The starting design was a 66-residue minibinder whose β-strands and loops lay against a bacterial cupin domain-containing protein.

Target sequence: MAKVDERMSTLLKAVFQNWPNPLKEKKSAKITMEQGKILNFLGEGDPTHFTVLASTDKLTVGISKLIPGARYFSSIHKNSDEFYYLLSGTLTVLINDVDSSDVNEGESFLIAAGDKHEVFNFTDKMCVVLFCIAPEL

Starting binder: QEIYTLEIPSKIGDGDTWTVDVYDADTGETSTKIYTYTDAGKTLTLEISRPDSDEITTITRKLKKN

A model of the two together, with the target as the first chain:
Amino acid sequence: MAKVDERMSTLLKAVFQNWPNPLKEKKSAKITMEQGKILNFLGEGDPTHFTVLASTDKLTVGISKLIPGARYFSSIHKNSDEFYYLLSGTLTVLINDVDSSDVNEGESFLIAAGDKHEVFNFTDKMCVVLFCIAPEL
Amino acid sequence: QEIYTLEIPSKIGDGDTWTVDVYDADTGETSTKIYTYTDAGKTLTLEISRPDSDEITTITRKLKKN
């Protein structure tokens, strides 16, 4: 695993451990984008915008945006599956440095725990993705 | 270690430029990344600069039409 992967995993854990989340109380609620927690990761890749909508011990769900041409760091979640649903644009997902898939608007992609994944927006349109990580990181 | 508020423009396309300052918490260094879109939005030019250097790194990426 590259040092970039370890750094990002550490940042995600710190963010979710230290950031107030109204759904940590596990009360059923409507959640708007304005209520979401905005996270920005700045590292070796292109900046990525995340809005975390819900985070409990069983799952984290949010919306990410990748600008046209964006690349961002690779990651491995040892104990959590990750799921994408494409709200707009096309996301390219690279699994274990060998398996590449294009995920188009209205399609989804499952990343099993333990798989290395790297994502790209190779297109000229903004890419908007719903992401879910379960259990929490 | 770095959590910053980042504003992403609602629209990005041909002729647009987006500038973001990046801070590396491990080194304490900053850099500026400038994203410029040309050729009807099909070309992204990324320029990376640092305040203590005259050197600019330029990366060009060709984008697929979606």
């Amino acid at each position: 695993m590259a040092k970039v992967d370890e750094r990002m995993s550490t940042l995600l854990k710190a963010v979710f451990q230290n950031w107030p989340n109204p759904l940590k109380e596990k009360k059923s609620a409507k959640i708007t984008m304005e209520q979401g927690k905005i996270l920005n990761f700045l590292g070796e890749g292109d900046p990525t915008h995340f809005t975390v909508l819900a985070s409990t011990d069983k799952l984290t769900v949010g919306i990410s945006k990748l600008i046209p041409g964006a690349r961002y760091f690779s990651s491995i979640h040892k104990n959590s599956d990750e799921f994408y649903y494409l709200l707009s644009g096309t996301l390219t997902v690279l699994i274990n440095d060998v398996d590449s898939s294009d995920v188009n608007e209205g399609e989804s992609f499952l990343i099993a725990a333990g798989d290395k994944h790297e994502v790209f927006n190779f297109t000229d349109k903004m890419c908007v993705v719903l992401f879910c990580i379960a259990p929490e990181l | 270690q770095e959590i910053y508020t980042l504003e992403i423009p609602s629209k990005i396309g041909d002729g647009d430029t987006w500038t973001v300052d990046v801070y590396d918490a491990d080194t304490g260094e900053t850099s500026t990344k400038i994203y410029t879109y040309t050729d009807a939005g099909k070309t992204l030019t990324l320029e990376i600069s640092r305040p203590d250097s005259d050197e600019i790194t330029t990366i060009t990426r060709k984008l697929k039409k979606n």

All structures and binding effects were predicted from computer models of the interface, and none was measured.

Binder residues Ile8, Ile12, Trp18, Val20, Tyr35 and Tyr37 covered a largely nonpolar patch around the target's Pro47, Ile67 and Pro68. Beside it, binder Tyr35 and Arg61 made polar contacts with target Asp46, while the binder's C-terminal residues ran along target Phe122 to Lys125.

## Round 1: p.Leu6Val

Valine replaced binder Leu6, a loop residue resting against target Asn40. The substitution was flagged for a large predicted loss of affinity. The variant could not be placed reliably on the target, so its contacts offered no explanation.

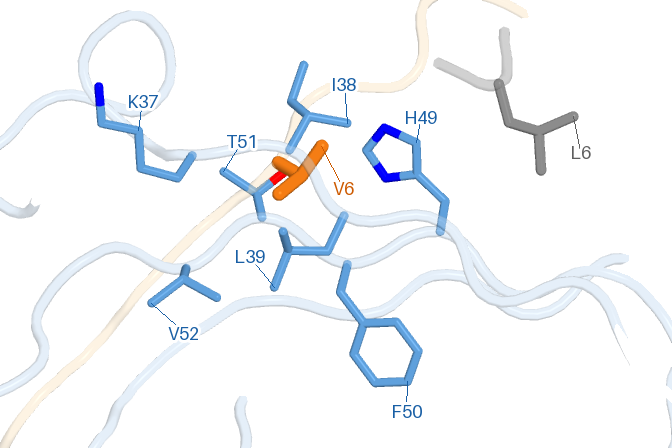
The p.Leu6Val site near target Ile38, Leu39 and His49, with the old side chain gray, the new one orange and target residues blue. Throughout, dashed lines are the polar contacts of just the one model drawn; the text follows the consensus of the predictions, so the two can differ.

## Round 2: p.Val22Ile, p.Tyr37Gln and p.Arg61Asn

Three binder strands changed. Val22 had grazed target Leu42 and Gly43, and Tyr37 had hydrogen-bonded to the backbone of target Pro68. Arg61 had formed a salt bridge with target Asp46 and a hydrogen bond to the target's Gly69 backbone.

For this combination, the predicted binding verdict was unfavorable. No dependable complex emerged; the shorter amides may have missed their polar partners, but no single substitution could be blamed.

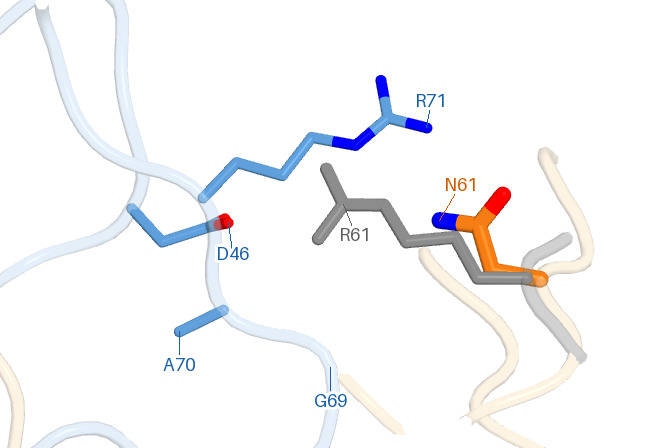
The p.Arg61Asn site with target Asp46, Gly69 and Arg71.

## Round 3: p.Glu2Asp, p.Ile8Met and p.Lys64Arg

In the binder, Glu2 on the first strand had brushed target Leu42, and loop residue Ile8 had touched target His49, Ile67 and Met126. Lys64, on the fifth strand, had paired its backbone with target Phe122 and Asp124.

Of the two designs, the variant was the better predicted binder, and it became the best design so far. Arg64 kept the backbone pairing, lay against target Phe122 and Thr123, and added a salt bridge to target Asp102. Met8 met target Thr48 and His49, while Asp2 stayed peripheral. Arginine's long reach and broad charged group plausibly helped, although its contribution was not isolated.

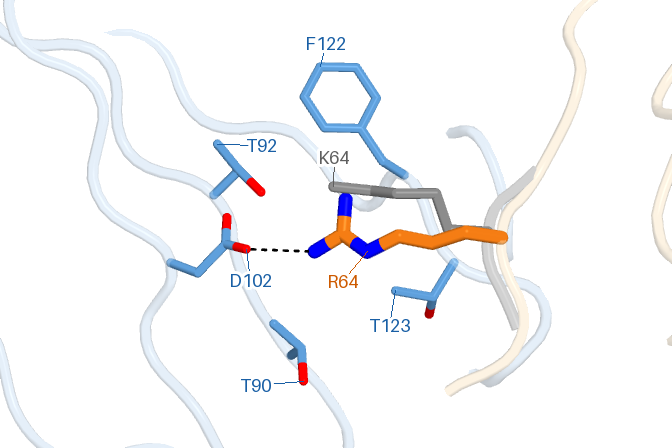
The p.Lys64Arg site with target Asp102, Phe122 and Thr123.

## Round 4: p.Arg61Tyr

Tyrosine replaced binder Arg61, the fifth-strand partner of target Asp46 and Gly69. The change was predicted to be strongly destabilizing for binding. No reliable binding arrangement was found, perhaps because a rigid ring fitted poorly where a flexible polar chain had been.

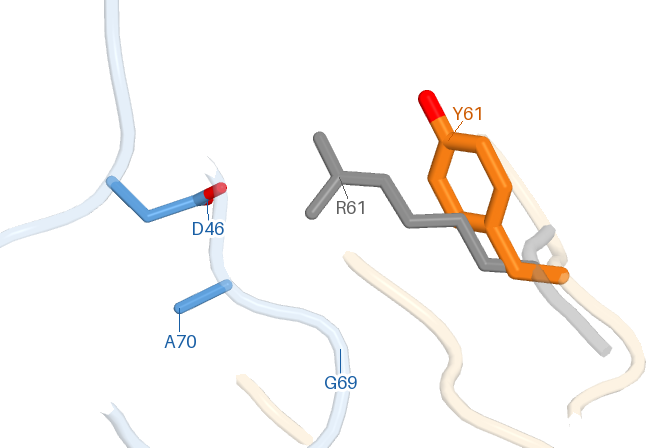
The p.Arg61Tyr site with target Asp46, Gly69 and Ala70.

## Round 5: p.Asn66His

The binder's last residue, Asn66, had hydrogen-bonded to target Thr90 and, through its backbone, Asp124, while touching Thr123 and Lys125. What histidine did, in essence, was leave predicted binding as it was, and it was not kept. His66 preserved both bonds and traded target Thr123 for Gly89, apparently an even exchange.

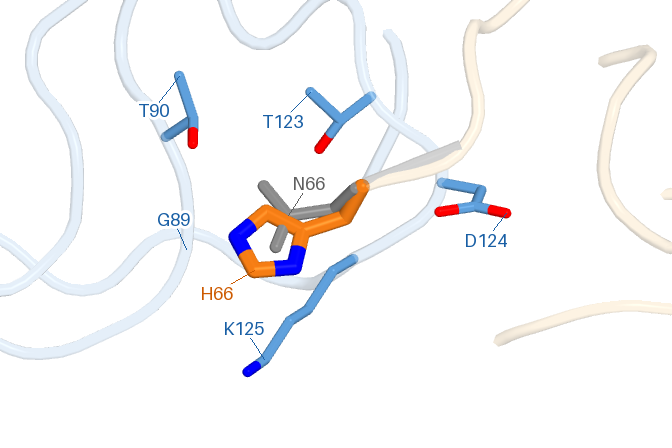
The p.Asn66His site with target Gly89, Thr90 and Lys125.

## Round 6: p.Leu6Val, p.Leu44Ile and p.Arg64Lys

Binder Leu6 had touched target Asn40, fourth-strand Leu44 had rested on target Gly69, and Arg64 had paired with target Asp102. The variant showed poorer predicted binding and was set aside.

Lys64 kept its backbone bonds but lacked the salt bridge, and Ile44 only grazed target Pro68. Either loss could have mattered. Val6 still touched target Asn40 and added a backbone hydrogen bond to it, although round 1 made this substitution a suspect too.

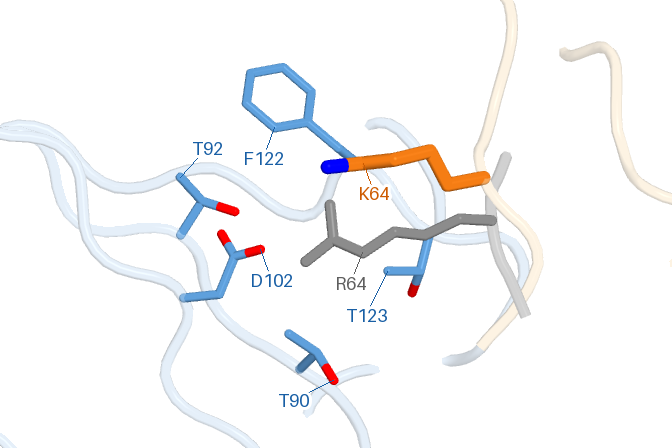
The p.Arg64Lys site with target Asp102, Phe122 and Thr123.

## Round 7: p.Lys65Phe

Binder Lys65, in the terminal loop, had made only glancing contact with target Asp124. Its replacement by phenylalanine was flagged for a large predicted drop in affinity, with no trustworthy model of the complex. So slight a contact did not explain the result, though a positive charge near that aspartate may have been useful.

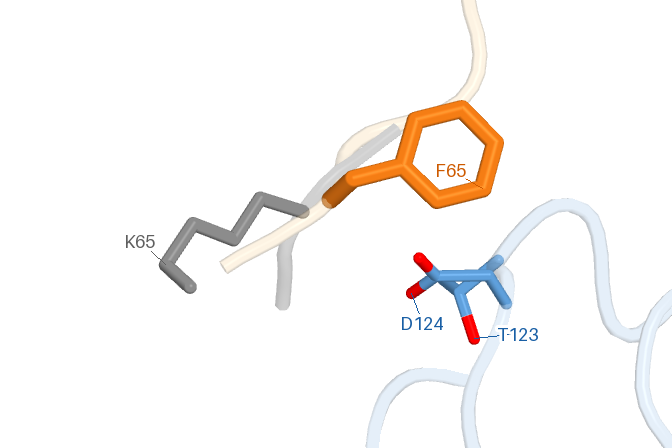
The p.Lys65Phe site with target Thr123 and Asp124.

## Round 8: p.Ile12Leu

Binder loop residue Ile12 had sat against target Ile67 and Pro68. For leucine here, the computed binding verdict was favorable, and the substitution was carried forward. Leu12 touched the same residues; moving the branch farther from the backbone may have improved the fit to this nonpolar surface.

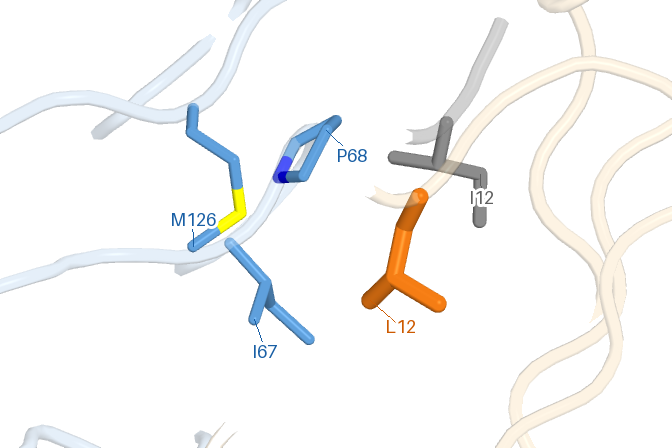
The p.Ile12Leu site with target Ile67, Pro68 and Met126.

## Round 9: p.Arg61Gln

Glutamine replaced binder Arg61, which still engaged target Asp46 and Gly69. Between this variant and the best design so far, neither was the clearly better predicted binder, so arginine stayed.

Gln61 lost the salt bridge but kept the hydrogen bond to the target's Gly69 backbone, and binder Met8 gained contact with target Met126. This suggested that the charge was dispensable if a flexible hydrogen-bond donor remained.

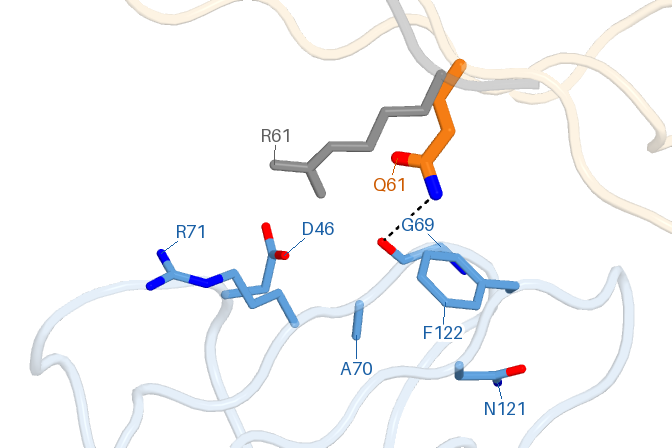
The p.Arg61Gln site with target Asp46, Gly69 and Arg71.

## Round 10: p.Ser10Ile, p.Lys33Pro and p.Leu63Phe

Binder loop residue Ser10 had skimmed target Met126, and third-strand Lys33 had hydrogen-bonded to the backbone of target Gly45. Fifth-strand Leu63 had nestled among target Pro68, Gly69, Thr123 and Asp124.

Together, the changes were predicted to be strongly destabilizing for binding, and the variant's placement was uncertain. Proline, which lacks a backbone NH, may have disrupted the strand, or phenylalanine may have crowded its site.

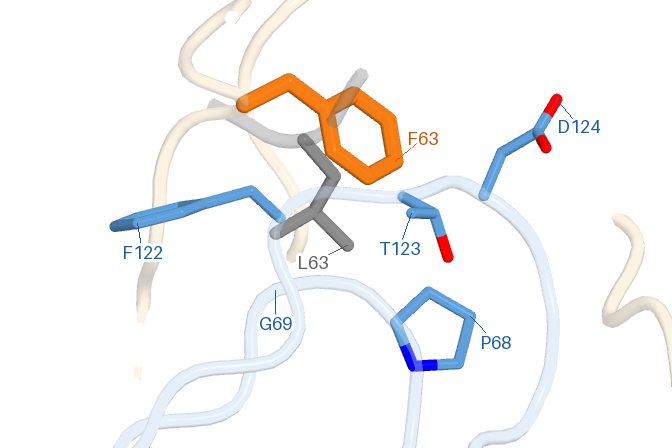
The p.Leu63Phe site with target Pro68, Gly69, Thr123 and Asp124.

## Round 11: p.Thr5Val, p.Arg61Leu and p.Leu63Gln

Binder loop residue Thr5 had lightly touched target Asn40. Arg61 had bonded to target Asp46 and Gly69, and Leu63 had lain between the target loops bearing Pro68 and Thr123.

What these substitutions did was sharply reduce predicted binding, leaving no convincing complex. A nonpolar group at a hydrogen-bonding position and a polar group at a packing position were both plausible causes.

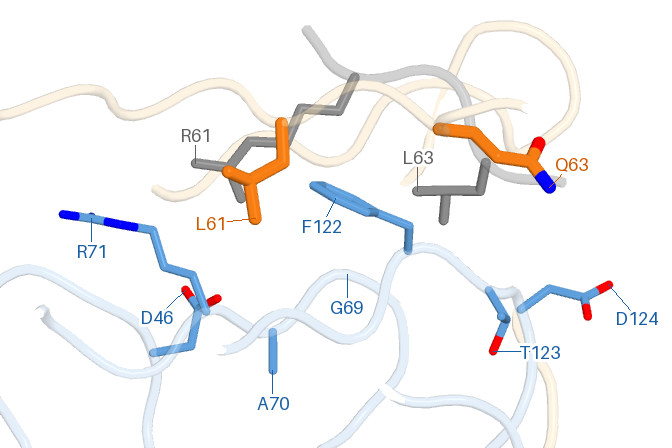
The p.Leu63Gln and p.Arg61Leu sites with target Asp46, Gly69 and Thr123.

## Round 12: p.Asp21Met

Binder Asp21, on the second strand, had no consistent contact with the target. The methionine variant showed essentially unchanged predicted binding and was not adopted. Met21 found no steady partner either, which probably explained the tolerance. Elsewhere, binder Met8 gained contact with target Met126, and binder Ile3 lost contact with target Leu11.

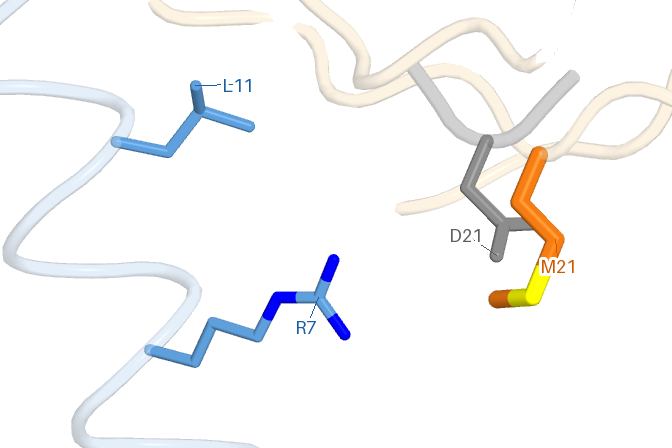
The p.Asp21Met site with target Arg7 and Leu11.

## Round 13: p.Leu6Thr

Threonine replaced binder Leu6, which by now only brushed target Asn40. The substitution was flagged for a large predicted gain in affinity and joined the best design so far.

Thr6 itself made no lasting target contact, but the neighboring first strand did. Binder Asp2 and Tyr4 formed backbone-to-backbone hydrogen bonds with target Leu42 and Asn40, respectively, and binder Ile3 met target Phe41. Threonine may have let the loop align this strand with the target's. Since similarly shaped valine had fared badly, albeit in earlier backgrounds, the hydroxyl was a likelier cause than size.

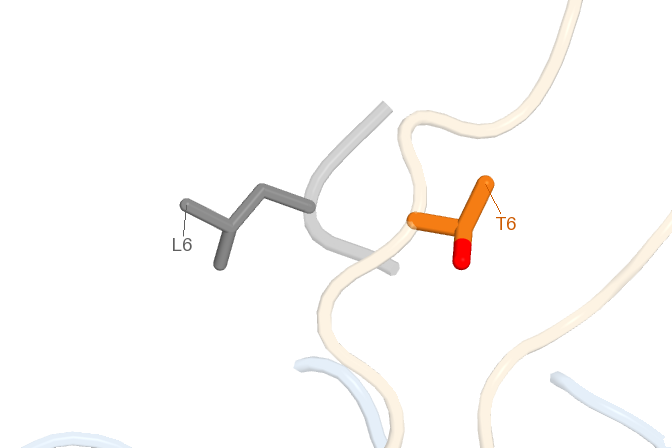
The p.Leu6Thr site, with no target residue near enough to be drawn.

## Round 14: p.Tyr4Ile, p.Gly41Asn and p.Arg61Asp

Binder Tyr4 had lain against target Asn40, Phe41, Leu42, Pro47 and Thr48, hydrogen-bonding to the backbone of the last. Binder loop residue Gly41 had grazed target Asp124, and Arg61 had held target Asp46 and Gly69.

For this set, the predicted binding verdict was strongly unfavorable, with no reliable placement. Losing the aromatic ring or putting a negative charge beside target Asp46 could each have contributed.

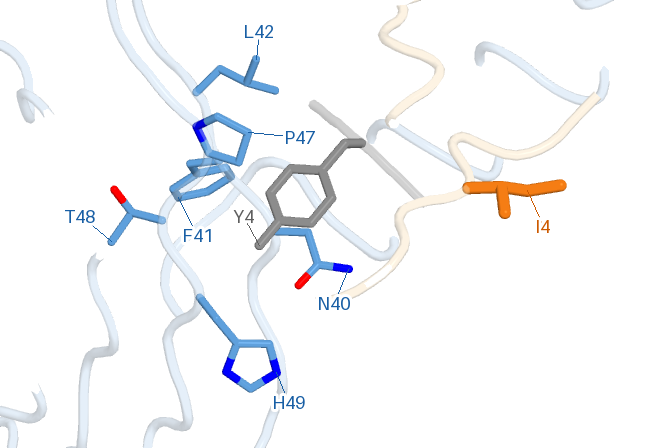
The p.Tyr4Ile site with target Asn40, Leu42, Pro47 and Thr48.

## Round 15: p.Arg61Tyr

Tyrosine again replaced binder Arg61 beside target Asp46 and Gly69, now in a binder carrying Thr6 and Leu12. Of the two, the best design so far was by far the better predicted binder. The variant again lacked a dependable complex, supporting the inference that this site suited a slender donor better than a bulky ring.

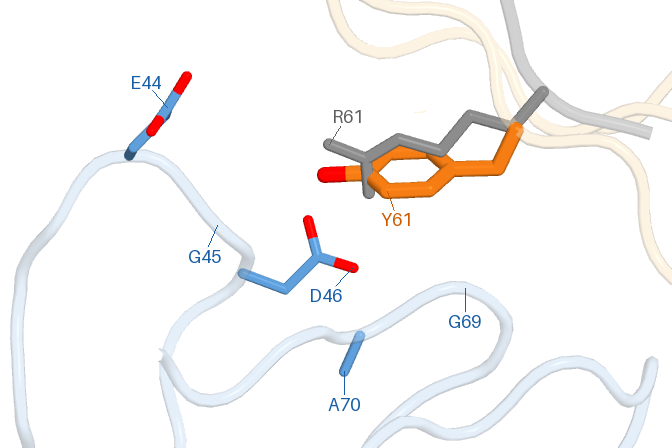
The p.Arg61Tyr site with target Gly45, Asp46 and Gly69.

## Round 16: p.Gln1Met, p.Tyr4Leu and p.Leu12Glu

The binder's terminal Gln1 had just reached target Phe41 and Gly43. Tyr4 had spanned the target surface around Asn40 and Thr48, and Leu12 had covered target Ile67 and Pro68.

The combination was predicted to be strongly destabilizing for binding, and its contacts could not be established. A carboxylate on the nonpolar patch and the loss of tyrosine's ring and hydroxyl were likely costs, but they were not separated.

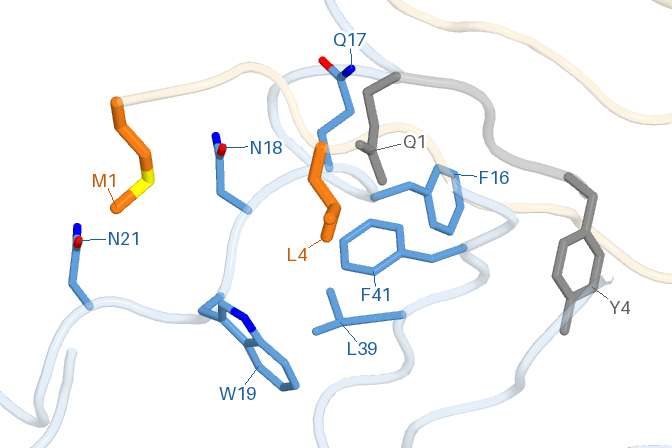
The p.Tyr4Leu and p.Gln1Met sites with target Phe16, Trp19, Leu39 and Phe41.

## Round 17: p.Tyr35Phe

Binder Tyr35, on the third strand, had hydrogen-bonded to target Asp46 and rested on Asp46, Pro47 and Ile67. What removing its hydroxyl did was reduce predicted binding, so tyrosine stayed. Phe35 still touched target Pro47 and Ile67 but lost Asp46, suggesting that the hydrogen bond added something to the ring's packing.

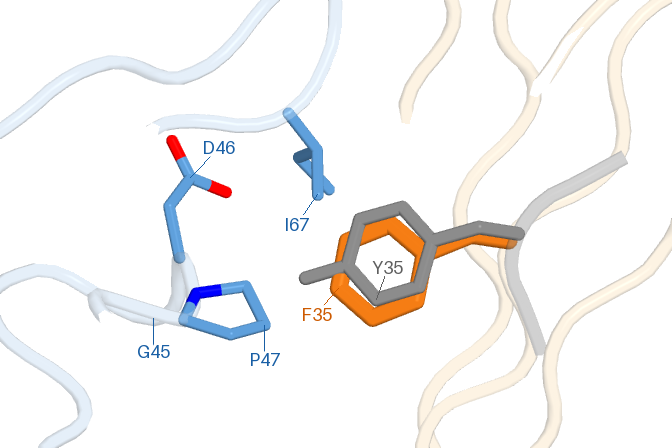
The p.Tyr35Phe site with target Asp46, Pro47 and Ile67.

## The final design and the target's preferences

The overall best came from round 13. It carried p.Glu2Asp, p.Leu6Thr, p.Ile8Met, p.Ile12Leu and p.Lys64Arg, had a confidently modelled interface, and was predicted to bind far better than the start.

Final binder: QDIYTTEMPSKLGDGDTWTVDVYDADTGETSTKIYTYTDAGKTLTLEISRPDSDEITTITRKLRKN

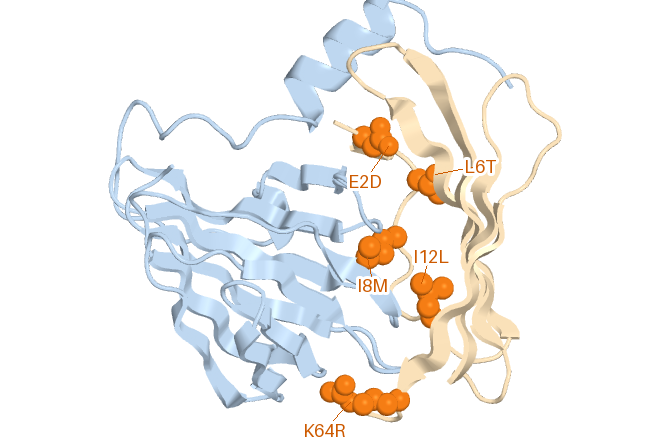
The final complex, with the target pale blue, the binder pale orange and side chains that differ from the start as orange spheres.

The predictions favored a binder that covered target Pro47, Ile67 and Pro68 with nonpolar and aromatic side chains, here Met8, Leu12, Trp18, Val20, Tyr35 and Tyr37. At the edge of this patch, they favored Tyr35's hydroxyl for target Asp46 and a flexible donor at binder position 61, arginine or glutamine, for target Gly69.

They also favored backbone pairing at both ends of the binder. Asp2 and Tyr4 paired with target Leu42 and Asn40, apparently helped by Thr6. Arg64 paired with target Phe122 and Asp124 while reaching Asp102, with binder Leu63 packed alongside.

Among binder substitutions, the predictions argued against valine at 6, phenylalanine at 35 or 65, and tyrosine at 61. Replacing Tyr4 or Leu63, placing an acid at 12 or 61, and putting proline at 33 also looked risky, although these were tested only in combinations.